# Side-chain requirements of a minibinder against a Streptomyces TIGR03086 family protein

The surface covered by the binder on its target, a TIGR03086 family protein from Streptomyces, was formed by helices, a short strand and several loops. The helices and strand offered mainly nonpolar side chains, while the loops contributed both hydrophobic groups and a stretch rich in aspartate. The binder was an 85-residue minibinder with three helices.

Target sequence, possibly one domain of the protein: METQLDLEPAARQAAALLDGVRERHFDAPTPCAVYTVRDLLRHLLGLTVAFRDAARKDFGPATRTDPADPDAPRPEPAGDWRGRLRTQLDELVAAWREPAAWRGETEAGGITLPAPVAGAVALNEVFLHGWDLARATGQPYRADEATARASLALLAQSADAAERAATGFGPAVPVPPDAPLLERAVACSGRLPSWSPGGR

Starting binder sequence: SDEEELTYQIQILLYIASILIRYVRKEVKEKGESDEKFDEEYEKIKAQFIEKLRKIVSNFEGADEEKLEKEVREKLEEYHKKYKQ

The predicted pose of the binder on its target:
Amino acid sequence: METQLDLEPAARQAAALLDGVRERHFDAPTPCAVYTVRDLLRHLLGLTVAFRDAARKDFGPATRTDPADPDAPRPEPAGDWRGRLRTQLDELVAAWREPAAWRGETEAGGITLPAPVAGAVALNEVFLHGWDLARATGQPYRADEATARASLALLAQSADAAERAATGFGPAVPVPPDAPLLERAVACSGRLPSWSPGGR
Amino acid sequence: SDEEELTYQIQILLYIASILIRYVRKEVKEKGESDEKFDEEYEKIKAQFIEKLRKIVSNFEGADEEKLEKEVREKLEEYHKKYKQ
Repeated sequence: METQLDLEPAARQAAALLDGVRERHFDAPTPCAVYTVRDLLRHLLGLTVAFRDAARKDFGPATRTDPADPDAPRPEPAGDWRGRLRTQLDELVAAWREPAAWRGETEAGGITLPAPVAGAVALNEVFLHGWDLARATGQPYRADEATARASLALLAQSADAAERAATGFGPAVPVPPDAPLLERAVACSGRLPSWSPGGR
Repeated sequence: SDEEELTYQIQILLYIASILIRYVRKEVKEKGESDEKFDEEYEKIKAQFIEKLRKIVSNFEGADEEKLEKEVREKLEEYHKKYKQ
């Protein structure tokens, strides 16, 4: 018997951080080396719509937008962006709670893929980028154990650390095998669990 | 830097591809379909990801598109062989 993934714990944690994210953080680095906090917020505002629409099989510009294209329009964290993102996180959770969202094929990032793969990727995106946001803004992150386990399982099965390191970025960060699940998942993604702004 | 961003984008591409190829292999086996069906699905995945790679690389001035495409094709074939077993 296979239990359907639930995006709600990761989405709730990401939503809880938003009040602690201030404009002074926007140009700060994050654990994701290519993203400032502003970039991370743009990414979250886009991906929550994209994966919500993927769950609904509602194909259009949101599911076809290529996040790798630097010229692609990106939603800005302006105006009531916190309210917008909270609403989009709620809609994302609701969309992936429908059993039909997990069947057949869908589209995200301009890629056609099986719906269960899209849902697992969406969970992992919200989980890891929630952690990135917390670390970058000096806020605690409270990981749901089932979510961290799902992220670790996804990351471990796709490519080993040696394959990721071959591209010139650092390897998966070593942690003790009995480290907390959050640290194991974060490290498996190539992120430093002790990461802090400025590095001291 | 543009080089760090390009490398990151290729890492993400390969990560998604490996997940997808493994998943499709599992589905083909569960449906009782042939290895030839898996090869057909793999070819569709490869075509999609090479097209995506070309778009990524085209956004980065000075990137060696031919070298990167060769490397990605080799990695995709590694995944193909790995998961076919």

In the starting design, helix 1 supplied most of the interface, running from target V34 and F169 past V121 and L154 to P114. Helix 2 lay against the target's strand at I111 and its acidic loop around D66, and helix 3 reached target Q157 and E163. However plausible, all structures and binding effects described here were computed rather than measured. Each round was compared with the reference, meaning the best design up to that point.

1. The first mutation was I to M at position 16, where the isoleucine of helix 1 rested against target V121. The variant matched the reference in silico and was not retained. Methionine also reached V121, suggesting that a flexible hydrophobic side chain could stand in for a branched one. Binder L20 lost its contact with target P114, and binder Y83 its hydrogen bond to the backbone of target Q157, at no apparent net cost.

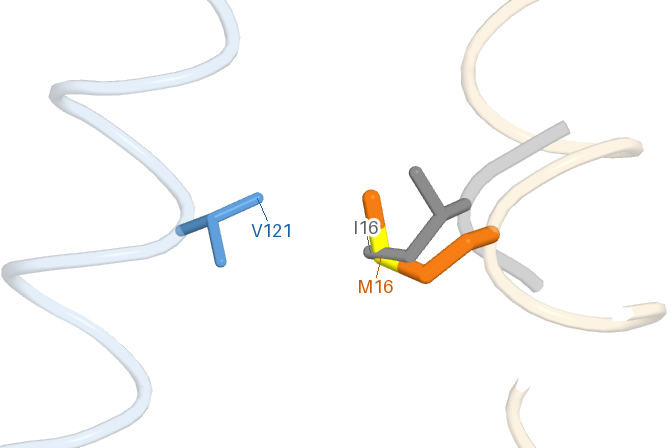
I to M at position 16 beside target V121, with the old side chain in gray, the new one in orange and the target in blue. Only one of the repeated predictions is pictured each time, with dashes for its possible hydrogen bonds; the discussion ignores those that don't recur across predictions.

2. Binder Y8, early in helix 1, lay against target loop residues C32 and V34. Mutating Y to I at position 8 produced a large predicted loss, and the reference stood. The variant could not be placed on the target with confidence, so its contacts were unknown. A shorter, branched side chain may have been unable to cover the surface that the ring had spanned.

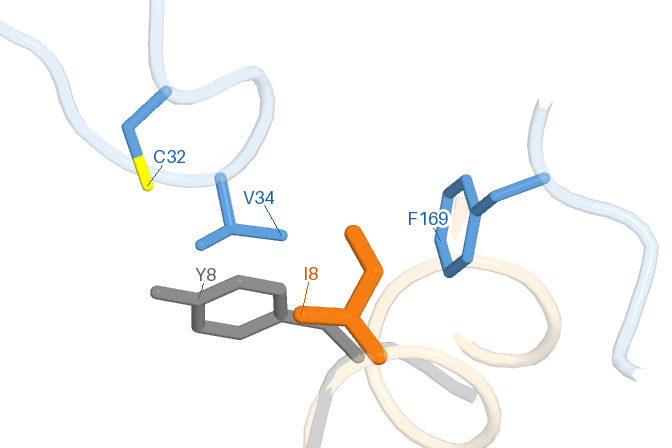
Y to I at position 8, with the variant laid onto the earlier design's pose near target C32, V34 and F169.

3. This round combined Y to F at position 8 with Y to R at position 79. The first tyrosine touched target C32 and V34, and the second, in helix 3, touched target E163. The pair underperformed in silico and was discarded. F8 kept V34 but not C32, while R79 lay against E163 without forming the salt bridge that their charges might suggest. Binder L20 gained contact with target V117, and the Y83 hydrogen bond disappeared. Either mutation, or both, could have caused the decline.

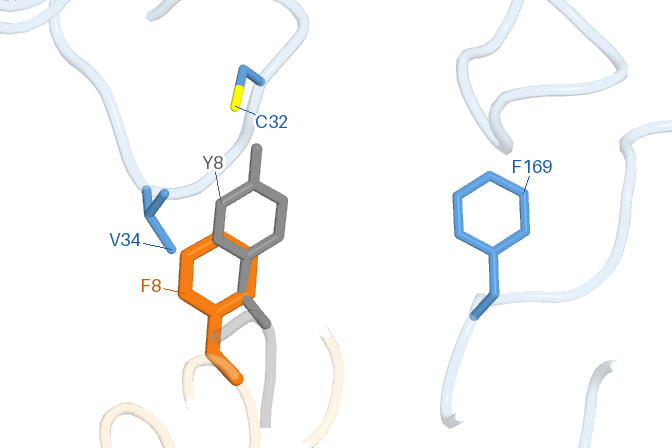
Y to F at position 8, shown with target C32, V34 and F169.

4. The mutation E to Q at position 4 removed a charge from a helix 1 residue that only grazed target V34. Predicted binding was essentially unchanged, and the glutamate stayed. Q4 made no lasting contact with the target, consistent with a peripheral position. The hydrogen bond from binder Y83 was again absent, apparently without consequence.

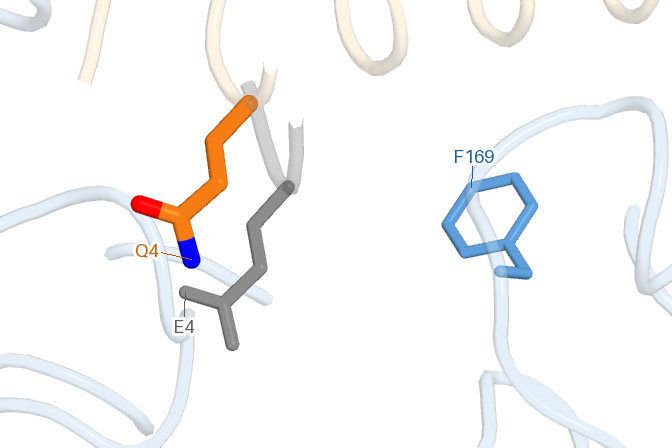
E to Q at position 4, shown with target F169.

5. Binder I19, farther along helix 1, contacted target V117 and L154. With I to L at position 19, the design drew level with the reference in silico and did not replace it. Leucine retained only L154, which binder Y15 now touched as well. The two isomers probably offered comparable hydrophobic packing, distributed a little differently.

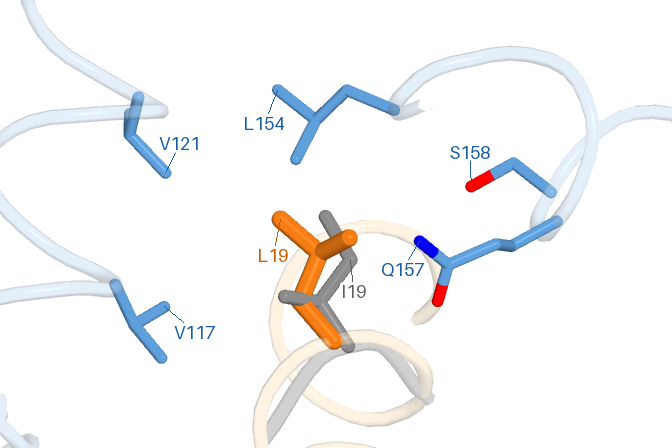
I to L at position 19 among target V117, V121, L154, Q157 and S158.

6. Two helix 1 mutations were made together, I to N at position 16 and K to R at position 31. I16 sat against target V121, whereas K31 had no persistent partner on the target. A large predicted loss followed, and neither was kept. No reliable bound arrangement emerged. Placing a polar amide against valine was the more obvious chemical liability, but this round could not separate the two effects.

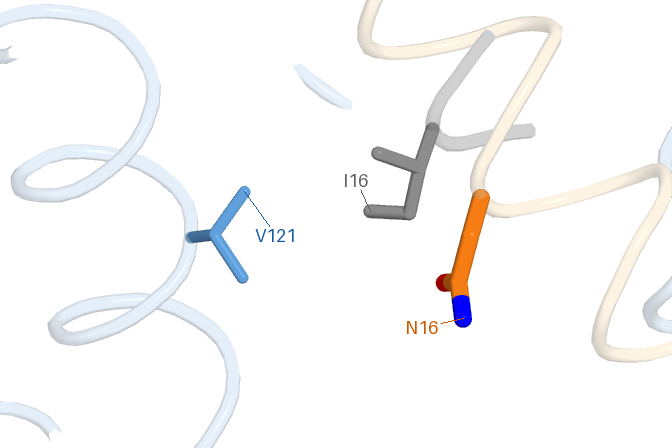
I to N at position 16, shown with target V121.

7. The mutation I to N at position 16 was then made alone, again replacing the side chain that covered target V121. It underperformed the reference in silico, though less severely than the pair, and was dropped. N16 had no stable target contact, and binder Y83 lost its hydrogen bond. Since methionine had been tolerated, the position appeared to need a nonpolar side chain able to reach V121. The comparison also implied that R31 had added to the previous loss, which the contacts did not explain.

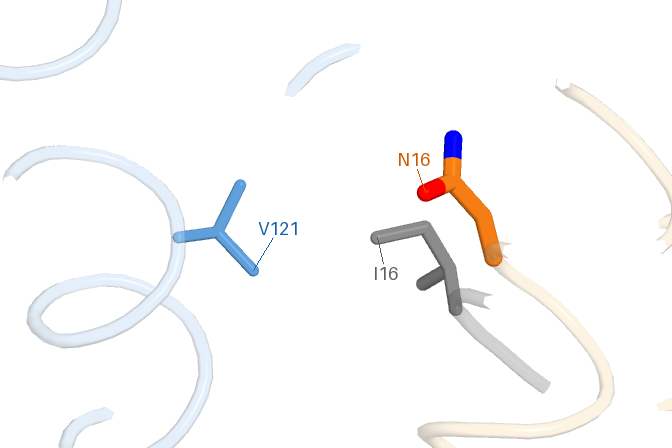
I to N at position 16, next to target V121.

8. Binder Q9, in helix 1, touched A68 of the target's acidic loop. Changing Q to E at position 9 was neutral in the prediction, leaving the reference in place. E9 preserved the A68 contact, although the hydrogen bond from binder Y83 was missing. The similar shapes of glutamine and glutamate probably sufficed for this packing, and the added charge brought no evident penalty.

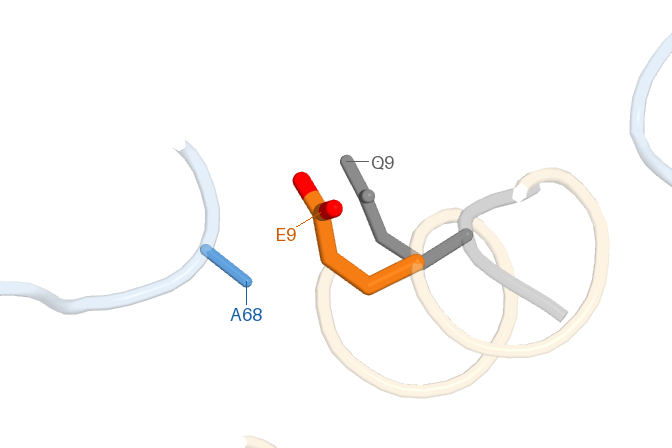
Q to E at position 9 beside target A68.

9. This round paired Y to F at position 8 with I to T at position 19, altering the residues that met target C32 and V34, and target V117 and L154, respectively. The design underperformed by a wide margin in silico and was set aside. Its placement on the target was too uncertain to assign contacts. Threonine, smaller and more polar than isoleucine or leucine, may have suited the hydrophobic patch poorly, but neither mutation was tested alone.

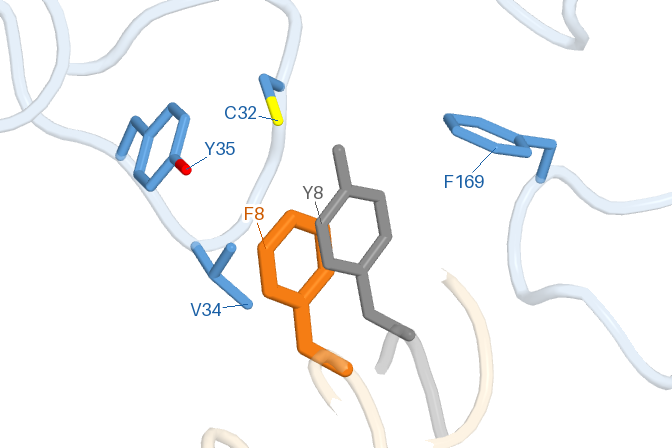
Y to F at position 8, shown with target C32, V34, Y35 and F169.

10. The mutation Y to V at position 8 replaced the ring lying on target C32 and V34 with a small branched group. The result was a predicted loss, so tyrosine remained. The binder shifted, leaving V8 just brushing target A166. Binder Q11, I12 and L14 picked up target A162, A166 and E163, respectively, while binder I19, N59 and Y83 lost their links to target L154, P70 and Q157. Together with round 2, this suggested that the tyrosine helped to fix the position of helix 1. It was unclear why valine cost less than isoleucine.

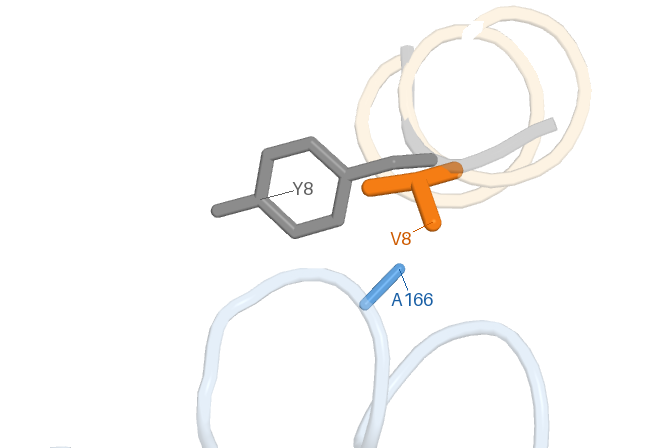
Y to V at position 8 near target A166, with the old binder laid onto the new pose.

11. Binder N59, in helix 2, rested on target P70. The variant with N to H at position 59 outperformed the reference in silico and took its place. Histidine kept P70 and also met target D69, both lying against it and forming a hydrogen bond. The larger imidazole ring probably suited this loop by offering a flat face to proline and a donor to aspartate. The gain came despite loss of the hydrogen bond from binder Y83.

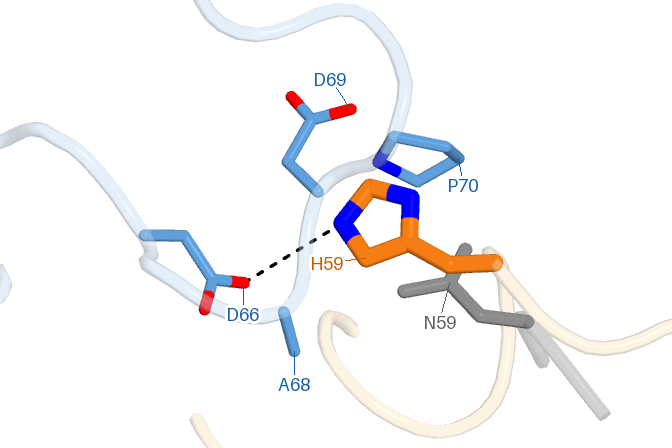
N to H at position 59, shown with target D66, A68, D69 and P70.

12. In the new reference, binder I12 in helix 1 contacted target F169. Mutating I to P at position 12 brought a predicted loss and was not carried forward. P12 had no steady partner, and binder Y15 exchanged target T167 and F169 for S158. Binder L20 gained target V117, while H59 gained a hydrogen bond to target D71 but ceased to pack against D69. Proline lacks the backbone hydrogen that a helix uses for bonding, so local distortion may have compounded the loss of hydrophobic contact.

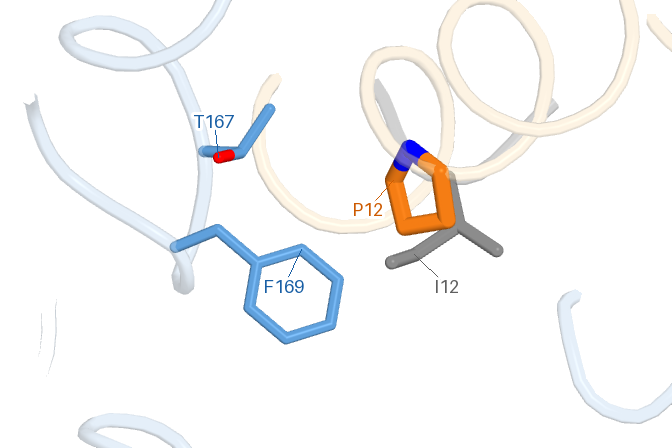
I to P at position 12 near target T167 and F169.

13. The mutation Y to F at position 15 removed a hydroxyl from the middle of helix 1. In the reference, this tyrosine formed a hydrogen bond with target N124 and touched target L155, T167 and F169. A predicted gain made the variant the new reference. F15 lay against target L155 and S158, without the hydrogen bond. One interpretation was that, in largely nonpolar surroundings, the bond had not repaid the cost of stripping water from the hydroxyl.

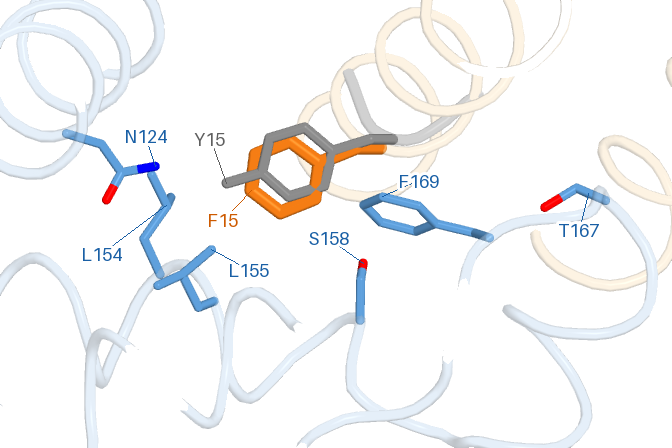
Y to F at position 15 among target N124, L154, L155, S158, T167 and F169.

14. Next, I to N at position 16 was combined with H to N at position 59, the latter restoring the starting residue. I16 had covered target V121, and H59 had touched target D69 and P70. The predicted loss was large, and the reference was unchanged. N16 lacked a stable contact, and N59 reached only P70. Both mutations probably contributed, since asparagine had been the less favored residue at each position in rounds 7 and 11.

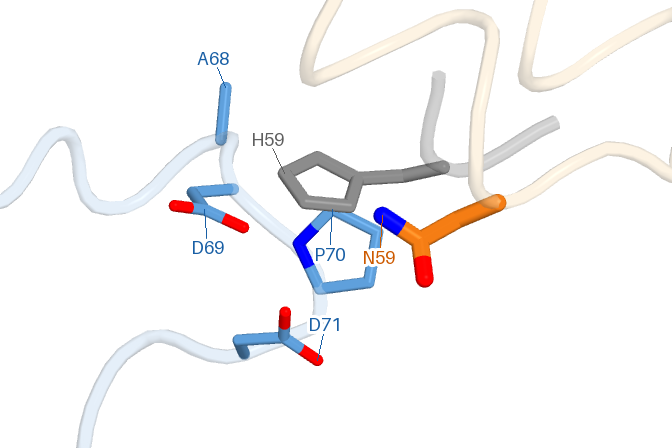
H to N at position 59, shown with target A68, D69, P70 and D71.

15. This round introduced Q to R at position 9 and S to N at position 18, both in helix 1. Q9 contacted target A68, while S18 only skimmed target Q157 and S158. Together they outperformed the reference in silico, and both were adopted. R9 kept the A68 contact, hydrogen-bonded to that residue's backbone and formed salt bridges with target D66 and D69. N18 made hydrogen bonds to the backbone of Q157 and to S158. Charge complementarity and the longer reach of the amide were both plausible causes, but their contributions were not separated.

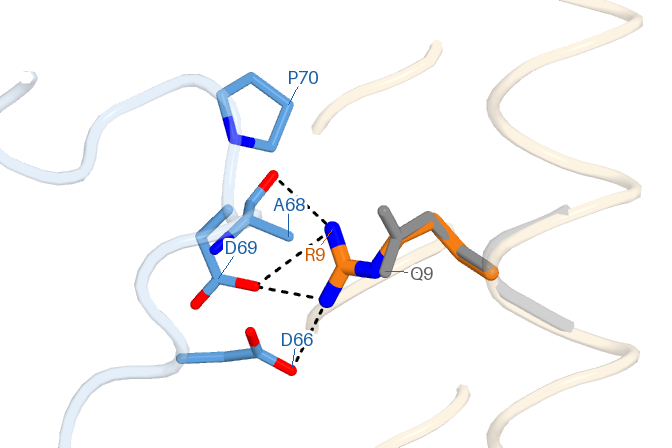
Q to R at position 9, shown with target D66, A68, D69 and P70.

The best design overall came from round 15 and carried Q to R at position 9, Y to F at position 15, S to N at position 18 and N to H at position 59. It showed a large predicted gain over the start, and its interface was modelled with confidence.

Final binder sequence: SDEEELTYRIQILLFIANILIRYVRKEVKEKGESDEKFDEEYEKIKAQFIEKLRKIVSHFEGADEEKLEKEVREKLEEYHKKYKQ

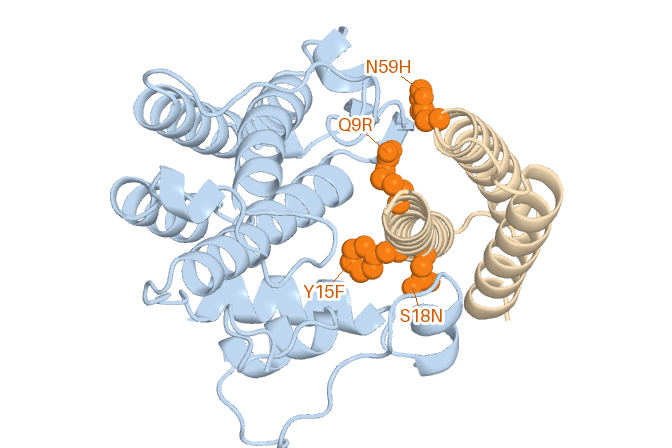
The whole final complex, with the target in pale blue, the binder in pale orange and the side chains that differ from the start as orange spheres.

For this target, the predictions favored a hydrophobic face along binder helix 1. It comprised tyrosine at position 8 against target C32 and V34, phenylalanine at 15 against target L154 and L155, isoleucine or methionine at 16 against target V121, and isoleucine or leucine at 19 against target L154. Binder L20, Y23, Q48, F49 and K52 extended the modelled interface over the target's strand and neighboring residues, although these positions were never varied.

Around that face, the predictions favored polar side chains long enough to engage the target's loops. Histidine at 59 suited the acidic loop, and arginine at 9, facing the same loop, was favored jointly with asparagine at 18, facing target Q157 and S158. The charge at binder position 4 and the hydrogen bond from binder Y83 appeared dispensable. The choices to avoid, by these predictions, were isoleucine or valine at 8, proline at 12 and a short polar residue such as asparagine at 16. Phenylalanine at 8, threonine at 19 and arginine at 31 or 79 also warranted caution, although each had been tested only in combination.